Designing a minibinder against a Curtobacterium bleomycin resistance protein

The target was a bleomycin resistance protein from an unclassified Curtobacterium.

Target sequence: MTETLEPSLVPELLVADLDQSLEFWCDLCGFGVAYSRPEERFAYIALGSAHLMLEQAGVGRNWITGPLERPLGRGINLQITVPDTAALAQVLGRAGVDLFMQPETRWYGVGADEAGVHQFLVQDPDGYLVRFQSSLGRRPTAG

Starting binder sequence: SEAARQAKRMDLVILKFKIHKKIVAHQYDAEKYPEGHPRWLANMKAIKVLEAQHQAVADQIAEVDQ

The two are predicted to dock like this:
Amino acid sequence: MTETLEPSLVPELLVADLDQSLEFWCDLCGFGVAYSRPEERFAYIALGSAHLMLEQAGVGRNWITGPLERPLGRGINLQITVPDTAALAQVLGRAGVDLFMQPETRWYGVGADEAGVHQFLVQDPDGYLVRFQSSLGRRPTAG
Amino acid sequence: SEAARQAKRMDLVILKFKIHKKIVAHQYDAEKYPEGHPRWLANMKAIKVLEAQHQAVADQIAEVDQ
Repeated sequence: MTETLEPSLVPELLVADLDQSLEFWCDLCGFGVAYSRPEERFAYIALGSAHLMLEQAGVGRNWITGPLERPLGRGINLQITVPDTAALAQVLGRAGVDLFMQPETRWYGVGADEAGVHQFLVQDPDGYLVRFQSSLGRRPTAG
Repeated sequence: SEAARQAKRMDLVILKFKIHKKIVAHQYDAEKYPEGHPRWLANMKAIKVLEAQHQAVADQIAEVDQ
């Protein structure tokens, strides 16, 4: 585990149905399972440098700070870089997943330049908000 | 071809996910009724059928991966 893990921060999402979460994150979104502990209903998943832990509520030790009310993860969103946001949005649409925000292209100021992204927002099965984005690179601000 | 295999695999994955969403919807609906209630039983029957379908699609995905 530690010898192959690069990120210092790895979110752990408490989920209602681990199998459904794995279908969403892995089957549809392209994450791979790095390892799992099925008897604990736990999986560690990754897509490039984006690493997540998924743990099913009510099976093992859950660290719960208050009542779990859907959508889960209120106030947080996870920004995850993927190679092709348009292709992913299409897959999710075919799967009947409504997007929280339709795909858009935005250019943001970064010093004297602009950084471009193609992005959309979606909720996973438990309501965790995810911003999938792909970089379009930088360009000088018009001038 | 590998492209055709991956396209077929994605179709199956999408179908499997949609079946699972129906299972979850039936589970939520069943929770509104006590065990043994006619509507609870109807939801359980639907879930049993959908679980078999979900497994059959999972098996097809595994076959594509081989």

All structures here were predicted, and each outcome came from comparing modelled interfaces rather than from a measurement.

The first design swapped V to M at position 13 and I to Y at position 14 in the starting binder, which served as the parent, the best design so far. On the binder's first helix, V13 had rested against target D27, and I14 against target R94 and A95. The result ranked far worse. It had no reliable placement on the target, perhaps because the larger side chains crowded the interface.

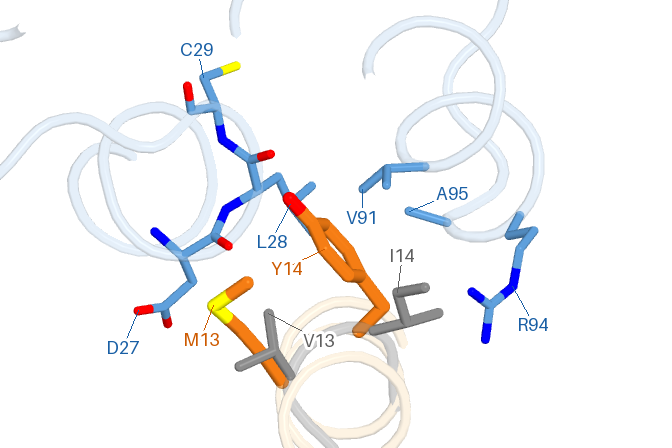
Y14 and M13 are overlaid on the parent's pose near target D27, R94 and A95, with old side chains gray, new ones orange and target residues blue. Each close-up shows one of several predicted models, with close polar atoms joined by dashes; the text follows the consensus of the predictions, so the two can differ.

The next design swapped I to V at position 14 and F to L at position 17. Beside I14, the binder's F17 had nestled among target E23, F24, L28, A95 and V97. This pair ranked far worse, with no dependable binding mode. Shrinking both side chains may have left that mostly hydrophobic patch underfilled.

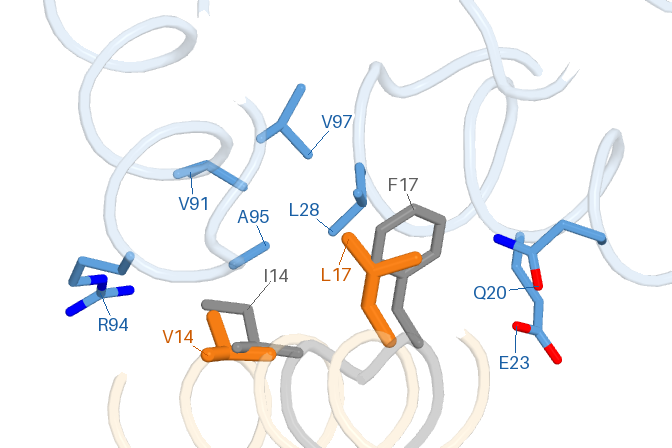
The swaps to V14 and L17 are shown with target E23, L28, A95 and V97.

F to L at position 17 was then paired with K to R at position 18. The binder's K18 had lain against target A95 and hydrogen-bonded to the backbone of target R94. Again the ranking was far worse and the placement uncertain. Since arginine kept the positive charge, suspicion fell on the repeated loss of the ring.

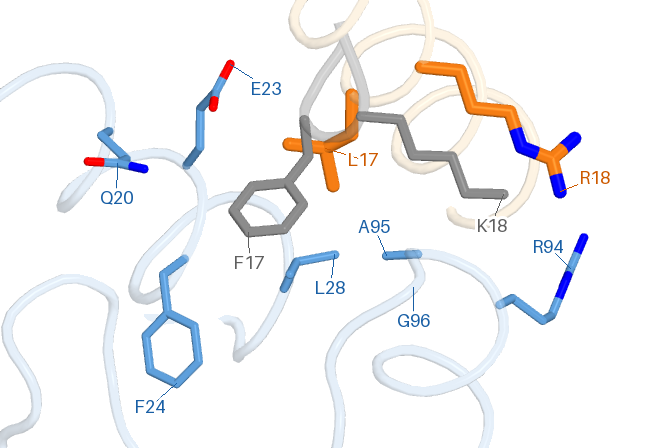
The swaps to L17 and R18 are shown with target F24, L28, R94 and A95.

Another design swapped K to R at position 16 and F to E at position 17, the center of the hydrophobic contact. The binder's K16 had formed salt bridges with target E23 and D27. It ranked far worse, and no convincing complex emerged. A carboxylate among hydrophobic residues, close to acidic target E23, was the likelier problem.

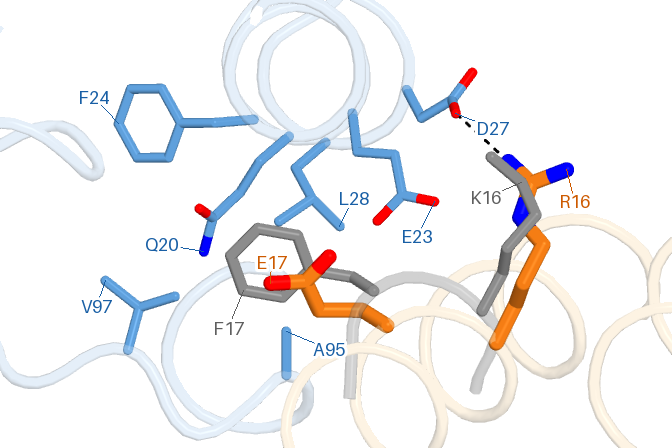
The swaps to R16 and E17 are shown with target E23, F24, D27 and L28.

I to V at position 14 returned, alongside Y to L at position 28, where the binder's tyrosine had only grazed target R70. This design ranked worse. V14 still touched target R94 and A95, and L28 still brushed target R70, so the contacts did not explain the drop. Valine could evidently hold a pose here, which pointed to L17 in the earlier collapse.

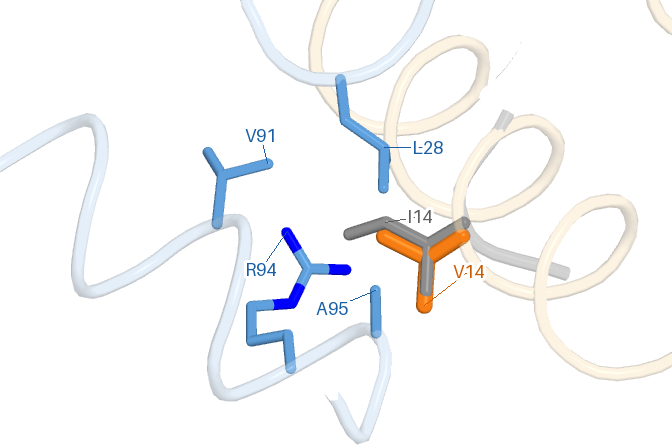
The swap to V14 is shown with target L28, V91, R94 and A95.

Next came F to Y at position 17, K to D at position 18 and H to F at position 20. The binder's H20, just beyond the F17 and K18 contacts, had hydrogen-bonded to target D17 and E23 and leaned on target D19, Q20 and E23. The combination ranked far worse and lacked a credible pose. A buried hydroxyl, a reversed charge or the lost hydrogen bonds could each have contributed.

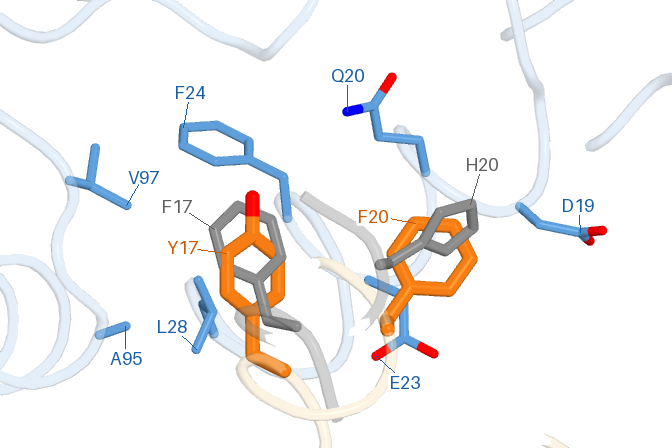
The swaps to Y17 and F20 are shown with target D19, Q20, E23 and F24.

The following design swapped V to F at position 13, K to R at position 16 and K to L at position 21. The binder's V13 and K16 had both met target D27, while its K21 had hydrogen-bonded to the backbone of target G96. Its ranking was far worse. With no trustworthy pose, the effects of added bulk and the lost backbone bond could not be separated.

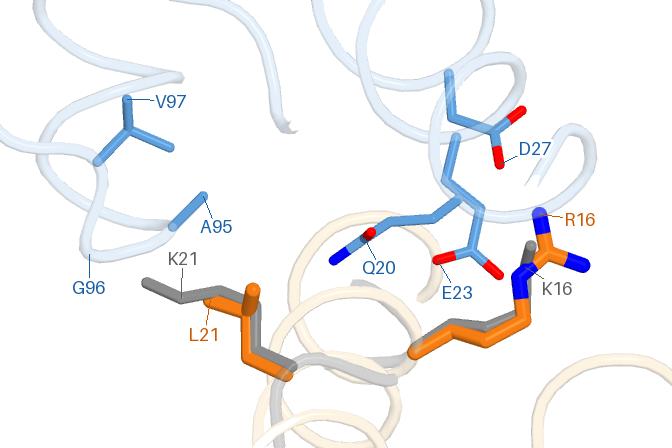
R16 and L21 are overlaid on the parent's pose near target E23, D27 and G96.

F to R at position 17, in the hydrophobic patch, came with H to K at position 54, where the binder's second helix had hydrogen-bonded to target E23. This one ranked worse. Binder R17 touched target L28, formed a salt bridge with target E23 and bonded to the backbone of target A95, but missed target F24 and V97. K54 made no lasting contact. Elsewhere, binder R9 gained a salt bridge to target D27 as K16 lost its own, and binder K18 let go. The new polar bonds apparently could not make up for these losses.

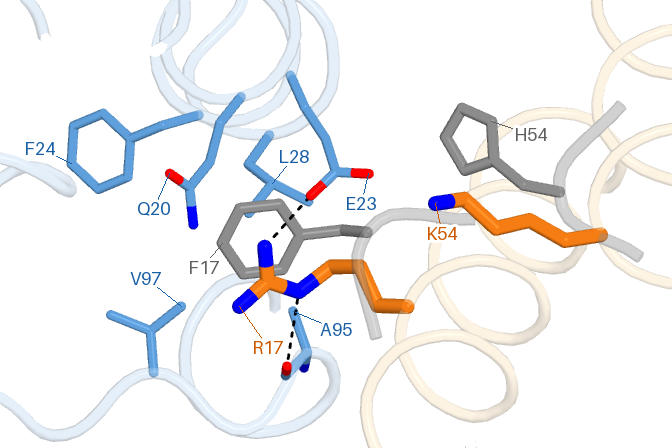
The swaps to R17 and K54 are shown with target E23, F24, L28 and A95.

The next design swapped V to L at position 13, against target D27, and K to M at position 21, which had bonded to the target G96 backbone. It ranked better and became the parent. Binder L13 stayed on target D27, M21 lay against target G96, and I14 now also reached target V91, although K18 lost its backbone bond. Closer hydrophobic packing may have outweighed the lost hydrogen bonds, but neither swap was tested alone.

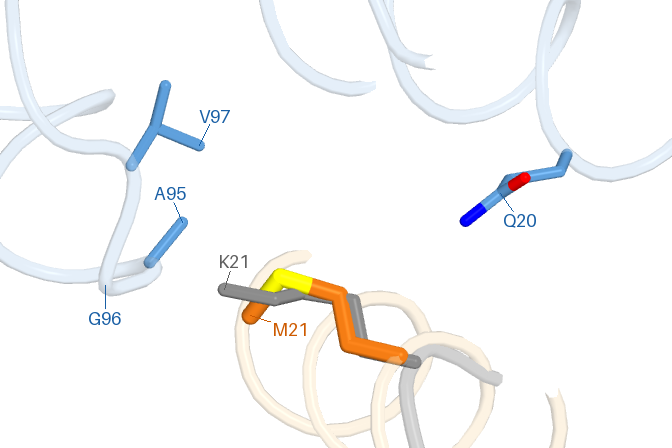
The swap to M21 is shown with target Q20, A95, G96 and V97.

On the binder's second helix, R to K at position 39 and M to Q at position 44 replaced residues with no consistent target contact. The ranking was essentially unchanged, and the parent stayed. Neither new side chain engaged the target, which probably explained the indifference.

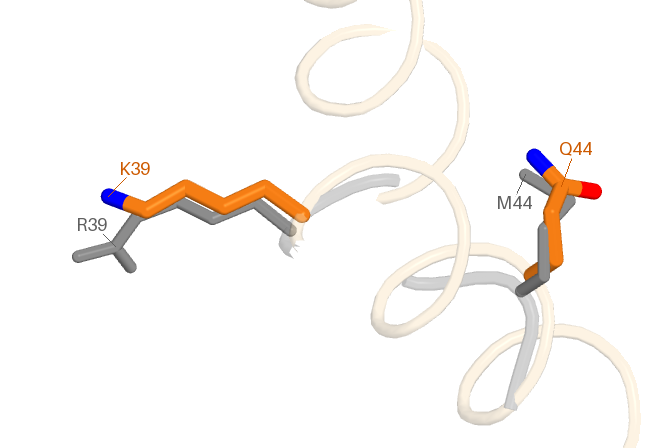
The swaps to K39 and Q44 are shown, with no target residue near enough to draw.

F to T at position 17 was combined with K to F at position 18 and Y to T at position 28. In this parent, F17 filled the hydrophobic patch, K18 touched target A95, and Y28 lay against target R70 and hydrogen-bonded to it. The design ranked far worse and could not be placed with confidence. Threonine was probably too small and polar to stand in for F17, though the other swaps may also have hurt.

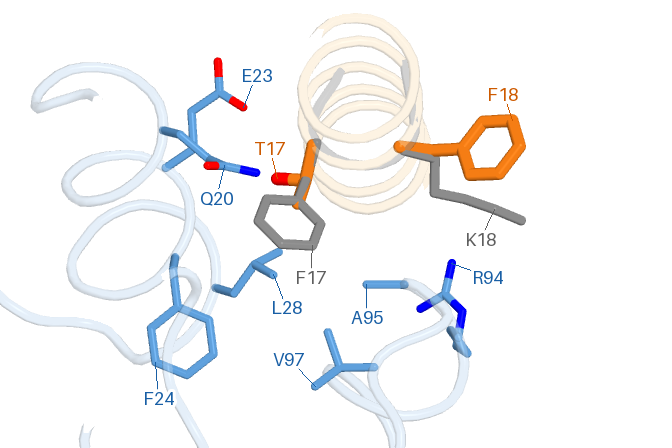
T17 and F18 are overlaid on the parent's pose near target F24, L28, R94 and A95.

Then came K to M at position 18, Y to F at position 28 and H to L at position 54. The old residues had contacted target A95, R70 and E23, respectively. These swaps ranked far worse, leaving the pose unresolved. Each removed a polar group, so their combined loss may have mattered even with F17 intact.

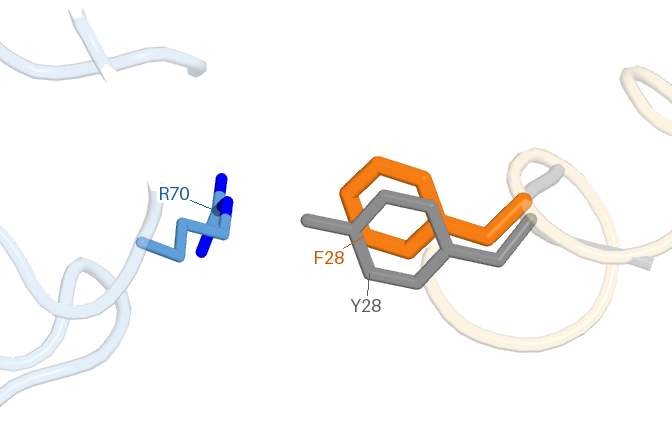
F28 is overlaid on the parent's pose beside target R70.

Another design swapped L to K at position 13, K to H at position 18 and M to I at position 21, sites that had rested on target D27, A95 and G96, respectively. It ranked far worse. Yet all those contacts persisted, and binder K13 added a salt bridge with target D27. The contacts offered no explanation, and an extra charge pair did not guarantee a gain.

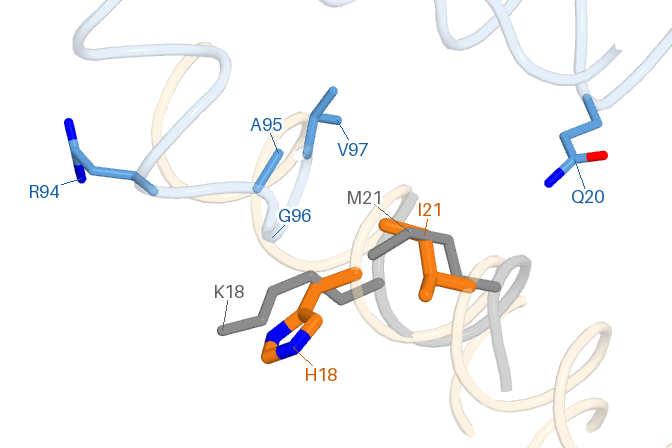
The swaps to H18 and I21 are shown with target R94, A95, G96 and V97.

H to M at position 20, M to R at position 21 and Y to M at position 28 followed. Binder H20 had hydrogen-bonded to target D17 and E23, M21 had touched target G96, and Y28 had bonded to target R70. Ranking better, this design took over as parent. Binder M20 lay along target D19, Q20 and E23, M28 rested on target R70, and R21 hydrogen-bonded to the backbones of target A95 and G96. Binder K18 regained its bond to target R94, F17 added a backbone bond to target E23, and V24 reached target D17. Arginine plausibly suited the exposed carbonyls at the end of the target helix, but the gain belonged to the whole set.

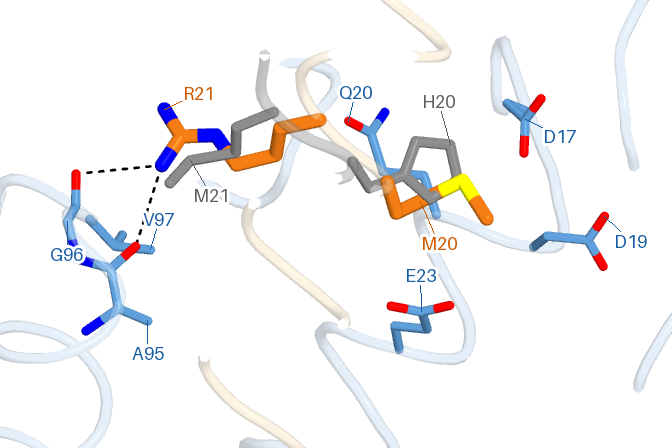
The swaps to M20 and R21 are shown with target D19, Q20, E23, A95 and G96.

The next design swapped K to E at position 18, M to V at position 20 and R to L at position 21. Binder K18 and R21 had bonded to the target backbone from R94 to G96, and M20 had covered target Q20 and its neighbors. The outcome was a far worse ranking, with no reliable pose. Neither glutamate nor leucine could donate those side-chain hydrogen bonds, a likely cost.

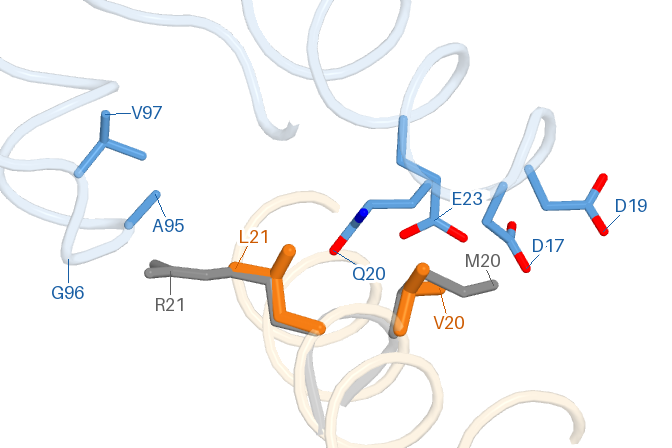
V20 and L21 are overlaid on the parent's pose near target Q20, E23, A95 and G96.

I to W at position 14 was paired with M to P at position 20. Binder I14 had fitted against target V91, R94 and A95, and M20 against target D19, Q20 and E23. This ranked far worse, without a credible complex. Tryptophan may have been too bulky, and proline may have disrupted the contact helix.

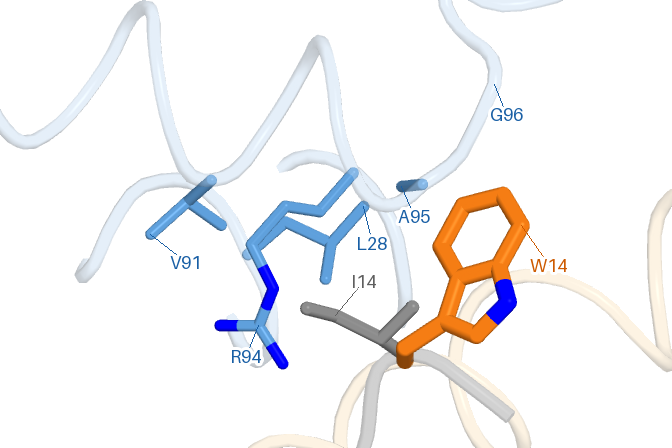
W14 is overlaid on the parent's pose near target V91, R94 and A95.

A further design swapped A to E at position 3, Q to L at position 6 and Q to K at position 27. Binder A3 and Q6 had no regular target contact, and its Q27 had just brushed target D17. The design ranked better and became the parent. Binder K27 formed a salt bridge with target D17, while E3 and L6 stayed off the interface. That charge pair was the likeliest cause, though it was not isolated.

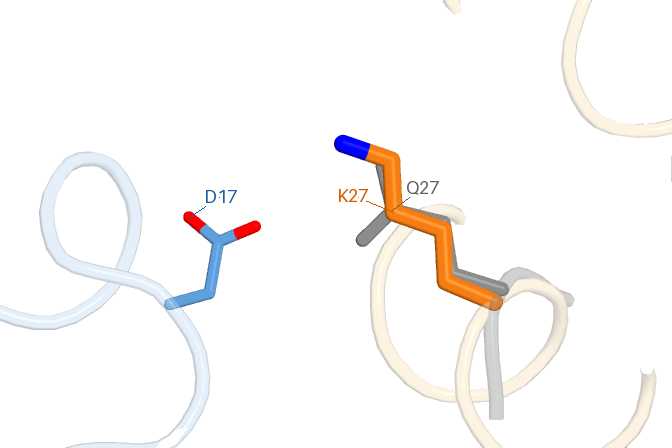
The swap to K27 is shown with target D17.

That design was the best overall and ranked far better than the start, with a confidently predicted interface. It carried E3, L6, L13, M20, R21, K27 and M28 as its changes.

Final binder sequence: SEEARLAKRMDLLILKFKIMRKIVAHKMDAEKYPEGHPRWLANMKAIKVLEAQHQAVADQIAEVDQ

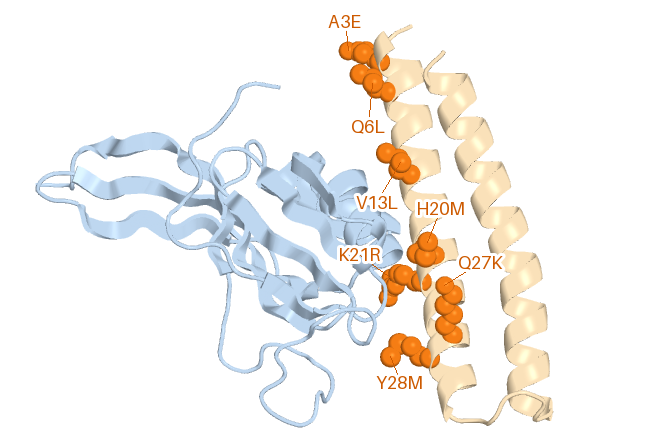
The final complex is shown with the target pale blue, the binder pale orange and the changed side chains as orange spheres.

The predictions favored a binder helix with F17 seated among target F24, L28, A95 and V97, supported by medium-sized hydrophobic side chains at binder positions 10, 13, 14 and 20. Around that core, they favored complementary charges: binder K16 and K27 facing the target's acidic E23, D27 and D17, and binder D11 facing target R94. Long, positive side chains at binder positions 18 and 21 suited the target backbone from R94 to G96, while binder M28 and H54 met target R70 and E23.

The predictions argued against replacing binder F17 or K18, as every design that did so ranked worse or far worse. They also disfavored designs with aromatic bulk at binder positions 13 or 14, leucine or isoleucine at 21, or proline in the contact helix. Because the swaps always came in groups, these preferences remained inferences about each position.